Recognition of a polar loop surface on a cupredoxin-like domain

A site made largely of loops poses a problem of hydration: its exposed peptide groups and charged side chains already have partners in water, and a binder must compensate for whatever it displaces. The site considered here, on a bacterial EfeO-type cupredoxin-like domain-containing protein, mixed such groups with scattered nonpolar side chains. The binder was an antibody Fv. All structures and binding outcomes below were predicted by computation, and none was measured in an assay.

Target sequence: MAGNVIDIAADMGGFDRKTVRVRAGEPVTVRLTSLDNSHHTDGGGRHQWAVEELGVNIVAPPLGSSYRTFTPDKPGTYTFYCDICCGGRANPAMSGKLIVAG

Starting Fv: VH: QVQLQQSGPRLVRPSQTLSLTCAISGDSVSASGVFWSWIRQSPSRGLEWLGRTFYFKSWYNDYAVSVKSRITVNPDTSRNQFTLQLNSVTPEDTALYYCARHGYDEDEDNVNAFAYWGQGTLVTVSS VL: QSALTQPASVSGSPGQSITISCTGTSSDIGFVTSVNWYQQHPDKAPKVLLYEDDKRPSGVSSRFSGSKSGNTASLTISGLQAEDQADYHCSSRAAGGGYVFGGGTKLTVL

Predicted complex (target, then binder):
């Protein structure tokens, strides 16, 4: 079932969005797309969208997409990040905010 | 405040190398999370991103597929600038060339749109 | 041609609202990324109007708004003013590379 699908993309320069907004208690699908091919030296062209507190971890293949459907229960602001390449979450371009509204 | 000042020749002959320089003030070319690009504009193709350089623990480059075999973008930390070299130019490379910055900014949440641009350099490729 | 298609020109009268479209042409990655909008006056570099589809940087009037649905992003200018006469460009990330721009739209205020 196609629910709300939120697209986010990444390359060596980071995510195309710094903020993703969702509602508590509602299922959401995040679809991560990698804009890098497999010949990049750092991370092999793979990218990640992870939210540690929610146990969400999405890894997109080079020039491909991967997705996960989850239901965030607790309102708040969470950090999403990619640690596969490019300095990982210490690089501000490789992180952003997941805002879960009540 | 970040400012970008371009320099370089306006006339280049076919088969030669187009070289432009972008001098940076108000920021460092090696600032983490910041990306330094060259973008050109022509009536026939509009705005066209060419490539970038950026630093995070090491230097990286990304280049547009259309020019990847001919382009080099290099930082120069001692002069706080970055350069464009485009080899083997043809009249199709005639355009207004811009340098531009995007990335981390303490004052704005915009990291992906090009918020700072140089003044532009019209380069004509002609014999 | 560009992966993003914009109308070549749009016109409107002062006080009206106009909309400029930006449509991805085919790529399976084309419009899965966020869209930025730039305003460009003659002989000037582009200026960011919107980023991440609909966010305004500081100093940009609330008359400028954006949306994205499917493969089409839209820039809407309400309360059209003479100084809005300019070229408008959309941009997004691209597969296998950095960034793509639409072909640009010339807005004429009549």
């Amino acid at each position: 079932m196609a629910g709300n699908v939120i697209d986010i993309a990444a390359d060596m320069g980071g995510f195309d969005r710094k903020t993703v907004r969702v509602r508590a208690g509602e299922p959401v699908t995040v679809r991560l797309t990698s804009l890098d091919n497999s010949h990049h030296t750092d991370g092999g062209g793979r990218h990640q969208w992870a939210v540690e507190e929610l146990g969400v971890n999405i890894v997109a293949p080079p020039l491909g997409s991967s997705y996960r459907t989850f239901t965030p229960d607790k309102p708040g602001t969470y950090t999403f990040y990619c640690d596969i390449c490019c300095g990982g979450r210490a690089n501000p371009a490789m992180s952003g905010k997941l805002i879960v509204a009540g | 405040q970040v400012q970008l000042q371009q320099s370089g020749p306006r006339l280049v002959r076919p088969s030669q190398t187009l070289s432009l320089t972008c001098a940076i003030s108000g920021d460092s070319v090696s600032a983490s999370g910041v990306f330094w690009s060259w973008i050109r504009q022509s009536p026939s193709r509009g705005l066209e991103w060419l490539g970038r350089t950026f630093y995070f623990k090491s230097w990286y480059n990304d280049y547009a597929v259309s020019v990847k075999s001919r382009i080099t973008v290099n930082p120069d930390t001692s002069r706080n600038q970055f350069t464009l070299q485009l080899n083997s130019v043809t009249p199709e490379d005639t355009a207004l060339y811009y340098c531009a910055r995007h990335g981390y900014d303490e004052d704005e949440d915009n990291v992906n749109a090009f918020a700072y641009w140089g003044q532009g350099t019209l380069v004509t490729v002609s014999s | 041609q560009s992966a993003l298609t914009q109308p070549a020109s749009v016109s409107g009268s002062p006080g009206q609202s106009i909309t400029i479209s930006c449509t991805g042409t085919s790529s399976d990655i084309g419009f899965v990324t966020s869209v930025n909008w730039y305003q460009q006056h003659p002989d000037k570099a582009p200026k960011v109007l919107l980023y991440e589809d609909d966010k305004r940087p500081s100093g940009v009037s609330s008359r400028f708004s954006g949306s994205k649905s499917g493969n089409t992003a839209s820039l809407t200018i309400s309360g059209l003013q003479a100084e809005d006469q300019a070229d408008y460009h959309c941009s997004s990330r691209a597969a296998g590379g950095g960034y793509v721009f639409g072909g640009g739209t010339k807005l004429t205020v009549l």

Binder residues carry the prefix H: (heavy chain) or L: (light chain), and target residues carry none. Numbering is sequential along each chain. Each trial was made on the running best and compared with it.

In the first trial, the variant with H:Lys57 to Asp and L:Ala95 to Leu gained predicted affinity. The new side chains only grazed Gly87 and Leu35, respectively, and explained little. Nearby, however, the backbone of the third light-chain loop formed new hydrogen bonds, from L:Gly97 to the Leu35 backbone and from L:Gly98 to Asp11, while L:Arg93 gained one to the Phe15 backbone. The loop may have become better seated. Both substitutions were carried forward.

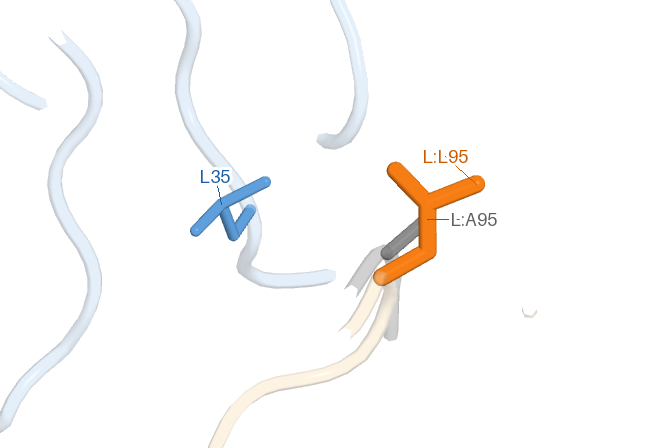
L:Ala95 to Leu beside Leu35, with the old side chain gray, the new one orange and the target blue. These views use one predicted model apiece and draw its polar contacts as dashes; the description keeps to bonds found in a majority of the models.

Following H:Asp109 to Thr and L:Arg93 to Tyr, the target was predicted to be bound far worse than by the running best. No reliable model of the complex emerged. H:Asp109 had merely brushed Lys18, whereas L:Arg93 had formed a salt bridge with Asp11 and hydrogen bonds to the backbone from Gly13 to Phe15, making its removal the likelier cause.

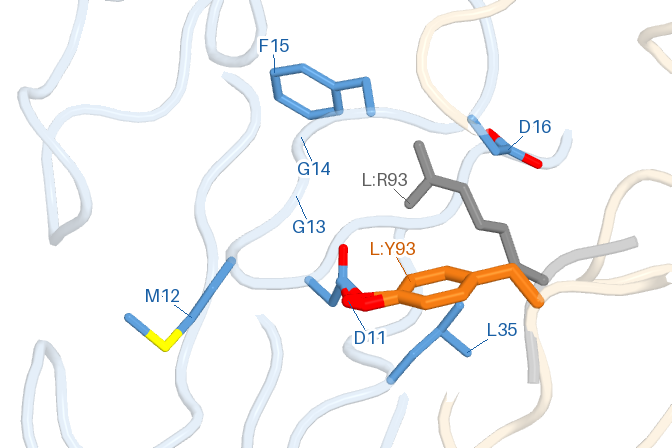
L:Arg93 to Tyr, with the Asp11 to Asp16 segment and Leu35.

After H:Asp109 to Ala and L:Arg93 to Lys, the modelled binder held the target more loosely than the running best did. The alanine made no lasting contact. Lysine kept the Asp11 salt bridge but lacked the backbone hydrogen bonds, suggesting that charge alone could not replace arginine's broad array of donors.

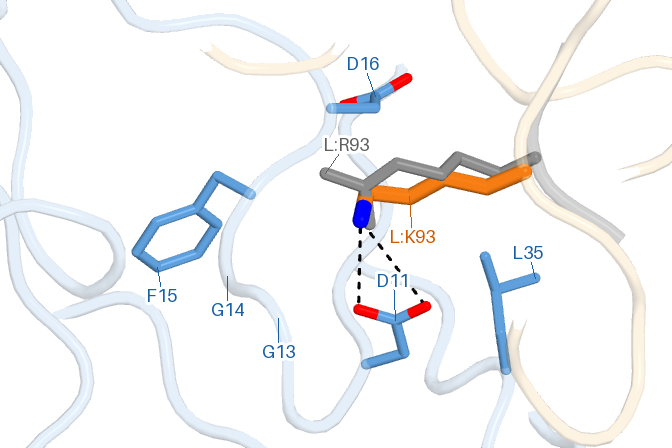
L:Arg93 to Lys, with Asp11, Gly13, Gly14 and Phe15.

With H:Tyr60 to His and L:Asp53 to Ser, the binder was expected to bind more weakly. Histidine still lay against Met12 but no longer reached Asp42, and serine gave up the salt bridge to Arg17. H:Asn112 also lost its hydrogen bonds to the target backbone. Either substitution could have been responsible.

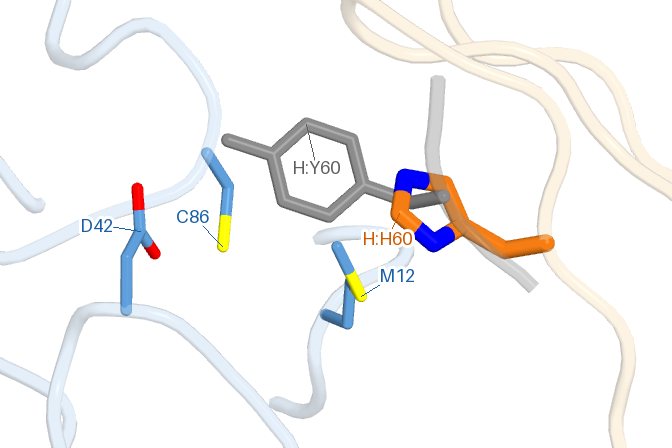
H:Tyr60 to His, with Met12, Asp42 and Cys86.

The variant carrying H:Arg52 to Tyr and L:Ser34 to His lost computed affinity. Tyrosine exchanged a salt bridge with Asp11 for a hydrogen bond to the Gly13 backbone. Histidine stayed against Asp16 and Arg17 but lacked serine's hydrogen bonds with Asp16, which probably depended on a small residue approaching closely.

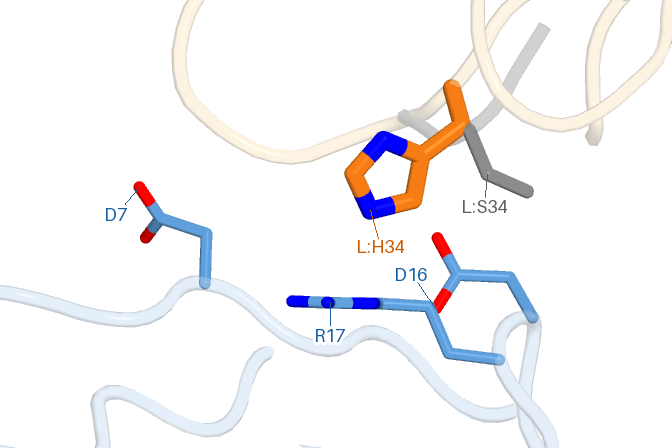
L:Ser34 to His, with Asp7, Asp16 and Arg17.

Following H:Phe56 to Tyr and L:Ile29 to Leu, the target was predicted to be bound better than by the running best. The ring remained against Cys86 and Asn91, and its new hydroxyl allowed hydrogen bonds to Asn91 and the Met12 backbone. L:Leu29 reached Leu35, where isoleucine had made no stable contact. Both the polar and the nonpolar gain may have helped, and both substitutions were kept.

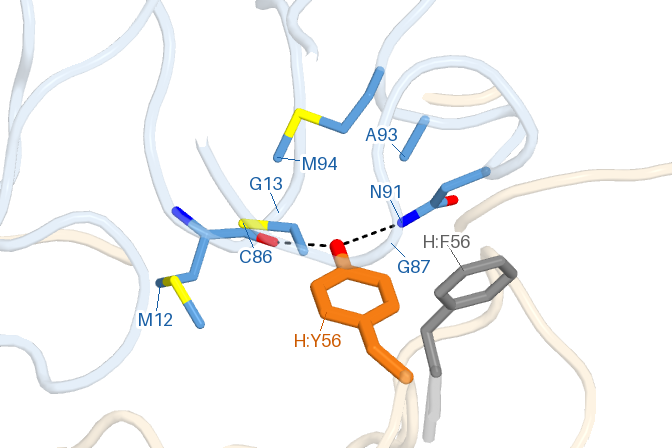
H:Phe56 to Tyr, with Met12, Cys86, Gly87 and Asn91.

After H:Val111 to Asp and L:Glu52 to Lys, the predicted hold on the target was far looser than that of the running best. The binder could not be placed with confidence. Both original residues had rested on Lys18, and L:Glu52 had also touched Arg17 and hydrogen-bonded to the Lys18 backbone. A lysine facing these basic residues was plausibly repelled.

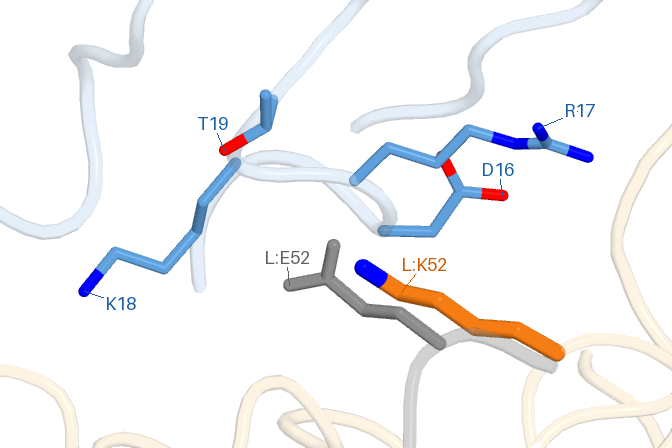
L:Glu52 to Lys, with Asp16, Arg17, Lys18 and Thr19.

With L:Glu52 to Gln and L:Gly96 to His, the binder was computed to bind much more weakly. No dependable structure was obtained. Glutamine removed a negative charge beside Arg17 and Lys18, while histidine added bulk where glycine had bonded to Leu35, backbone to backbone. Their effects could not be separated.

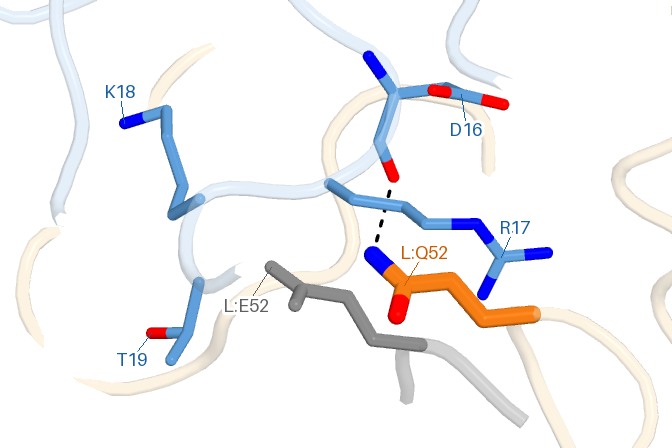
L:Glu52 to Gln, with the Asp16 to Thr19 segment.

The variant combining L:Ser34 to Asn and L:Glu52 to Asp suffered a large loss of predicted affinity. Both new residues engaged Arg17, asparagine by a hydrogen bond and aspartate by a salt bridge, but the former bonds to the Asp16 and Lys18 backbone disappeared and the binder shifted on the target. Exact reach apparently mattered more than chemical resemblance.

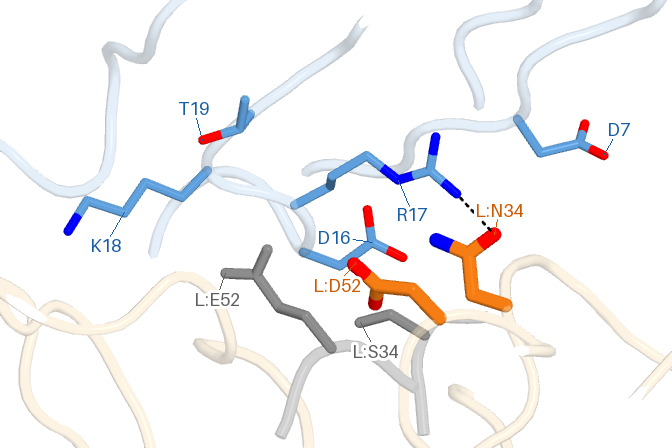
L:Ser34 to Asn and L:Glu52 to Asp, with Asp16, Arg17 and Lys18.

Following H:Arg52 to His and L:Ser34 to Tyr, the target was expected to be bound far worse than by the running best. The resulting complex was too uncertain to interpret. Histidine, shorter and mostly neutral, was unlikely to preserve the Asp11 salt bridge, and tyrosine may have crowded Asp16 where serine had fitted.

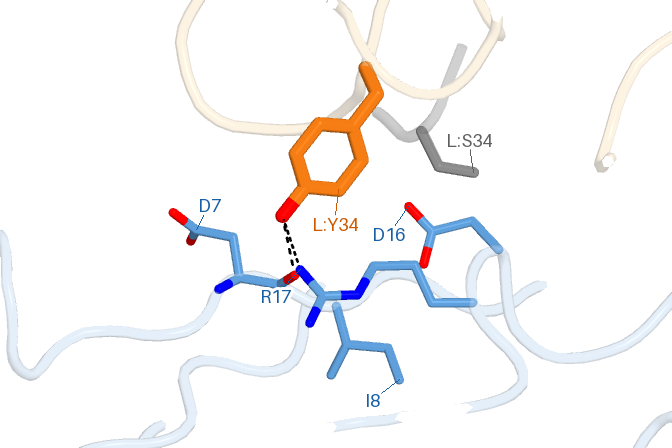
L:Ser34 to Tyr, with Asp7, Ile8, Asp16 and Arg17.

After H:Val111 to Glu and H:Asn112 to Tyr, the modelled binder held on less tightly than the running best. Glutamate added a salt bridge to Lys18, and tyrosine spread from Phe15 to Lys18 and bonded to the Ala93 backbone. Asparagine's hydrogen bond to the Asp16 backbone was lost, however. That loss, or the cost of stripping water from the new groups, may have outweighed the added contacts.

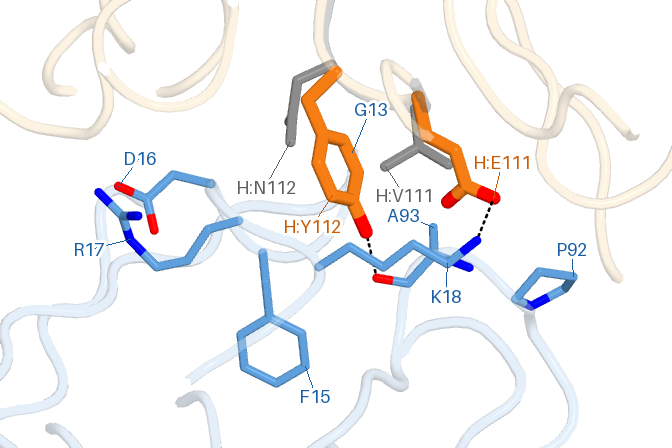
H:Val111 to Glu and H:Asn112 to Tyr, with Phe15, Asp16, Lys18 and Ala93.

With H:Val111 to Tyr and L:Ala94 to Phe, binding was predicted to be weaker. Tyrosine lay against Pro92 and Ala93 instead of Lys18, and neighboring H:Asn112 lost its bond to the Asp16 backbone. Phenylalanine, like the alanine before it, only skimmed Leu35, so its bulk seemed to offer little in return.

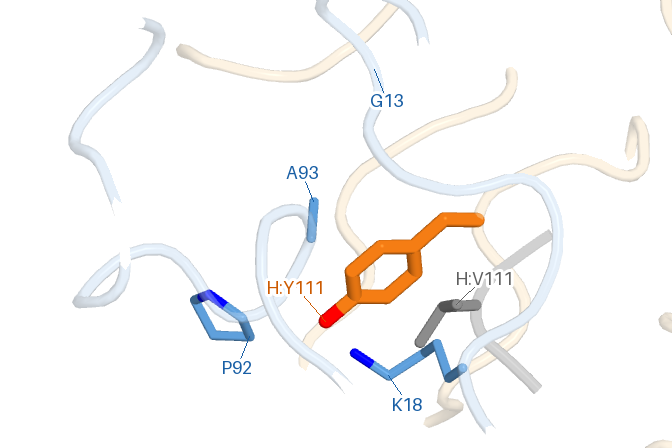
H:Val111 to Tyr, with Lys18, Pro92 and Ala93.

The variant with H:Phe35 to Tyr and H:Tyr56 to Leu kept roughly the same predicted affinity. Leucine retained only the Cys86 contact, but H:Tyr35, still against Gly13, took over the hydrogen bonds to Asn91 and the Met12 backbone. A hydroxyl supplied from another loop may thus have compensated. The running best remained unchanged.

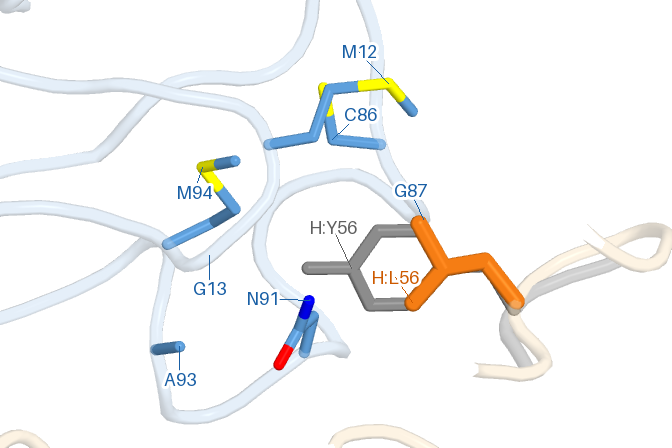
H:Tyr56 to Leu, with Met12, Cys86 and Asn91.

Following L:Gly97 to Arg and L:Gly98 to Gln, the target was computed to be bound far worse than by the running best. No trustworthy binding arrangement was found. The glycines had bonded to Leu35 and Asp11 through their backbones, and side chains probably obstructed that approach or disfavored the loop's conformation.

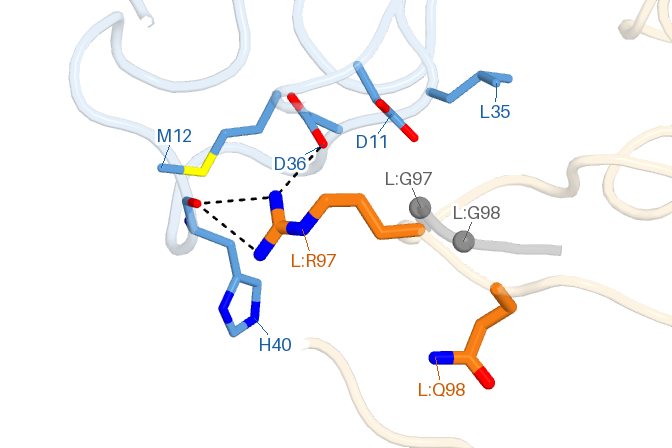
L:Gly97 to Arg and L:Gly98 to Gln, with Asp11, Leu35 and Asp36.

After H:Tyr56 to Ile and L:Gly97 to Val, the predicted grip was much looser than that of the running best. Isoleucine touched Cys86 but made none of tyrosine's hydrogen bonds, this time with no H:Tyr35 to supply them. Valine lost the backbone bond to Leu35, and adjacent L:Gly98 lost its bond to Asp11, consistent with a branched residue distorting the loop.

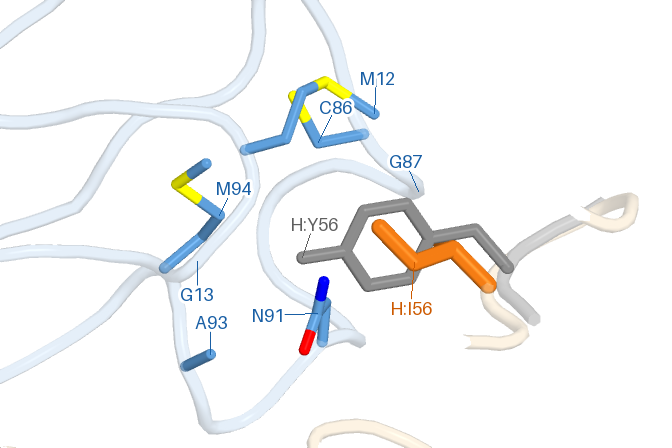
H:Tyr56 to Ile, with Met12, Cys86 and Asn91.

With H:Ser32 to Ile and H:Trp59 to Phe, the binder was predicted to bind more strongly. Serine had scarcely reached Pro92, whereas isoleucine settled against Asn91. Neither aromatic residue at H:59 made sustained contact, although an indirect effect remained possible. Elsewhere, H:Tyr56 gained contact with Gly87 and L:Arg93 a bond to the Gly13 backbone, while H:Tyr60 parted from Asp42 and L:Leu29 from Leu35. Both substitutions joined the running best.

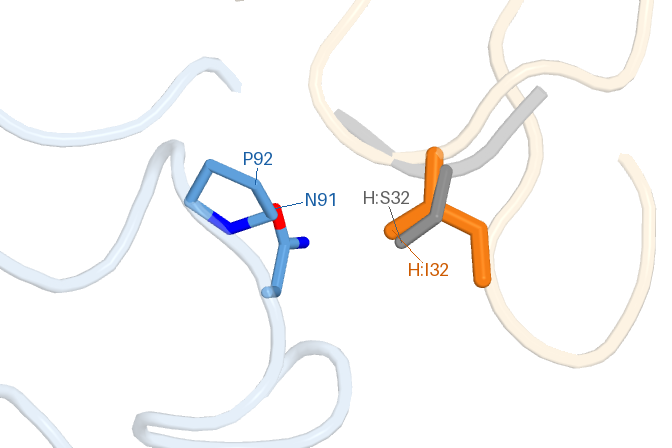
H:Ser32 to Ile, with Asn91 and Pro92.

The variant bearing L:Leu29 to Tyr and L:Arg93 to Tyr lost modelled affinity. Position L:29 stayed at the fringe of the interface. L:Tyr93 touched only Asp16, lacking both the Asp11 salt bridge and arginine's bonds to the target backbone, which most plausibly explained the decline.

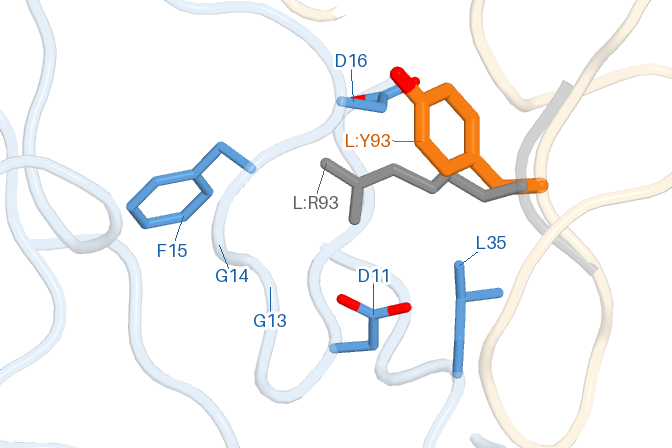
L:Arg93 to Tyr, with Asp11, Gly13, Gly14, Phe15 and Asp16.

The best design overall came from the sixteenth trial and was predicted, with a confidently modelled interface, to bind far better than the start. It combined H:Ser32 to Ile, H:Phe56 to Tyr, H:Lys57 to Asp, H:Trp59 to Phe, L:Ile29 to Leu and L:Ala95 to Leu.

Final Fv: VH: QVQLQQSGPRLVRPSQTLSLTCAISGDSVSAIGVFWSWIRQSPSRGLEWLGRTFYYDSFYNDYAVSVKSRITVNPDTSRNQFTLQLNSVTPEDTALYYCARHGYDEDEDNVNAFAYWGQGTLVTVSS VL: QSALTQPASVSGSPGQSITISCTGTSSDLGFVTSVNWYQQHPDKAPKVLLYEDDKRPSGVSSRFSGSKSGNTASLTISGLQAEDQADYHCSSRALGGGYVFGGGTKLTVL

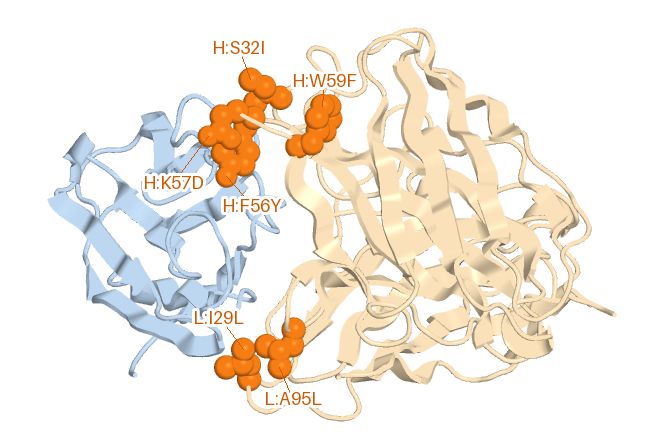
The final complex, with the target pale blue, the binder pale orange and side chains that differ from the start as orange spheres.

The predictions favored a binder that satisfied both the charges and the exposed backbone from Asp11 to Lys18, although paired substitutions left individual contributions a matter of inference. Arginines at L:93 and H:52 met Asp11, with L:Arg93 also bonding to the adjoining backbone. Compact polar residues, L:Ser34 and H:Asn112, engaged Asp16, while acidic L:Glu52 and L:Asp53 faced Arg17 and a modest nonpolar side chain, H:Val111, rested on Lys18. Glycines at L:96 to L:98 brought the binder's own backbone to Leu35 and Asp11.

Around this polar core, the predictions favored aromatic residues against Met12, including tyrosine at H:56, whose hydrogen bond went to Asp42 in the final model. The preferred design also had aliphatic side chains at H:32 and L:95, against Asn91 and Leu63. The changes to avoid were added bulk at L:34 or in the glycine run, a shortened or positive side chain at L:52, and new side-chain contacts obtained at the expense of existing hydrogen bonds to the target backbone.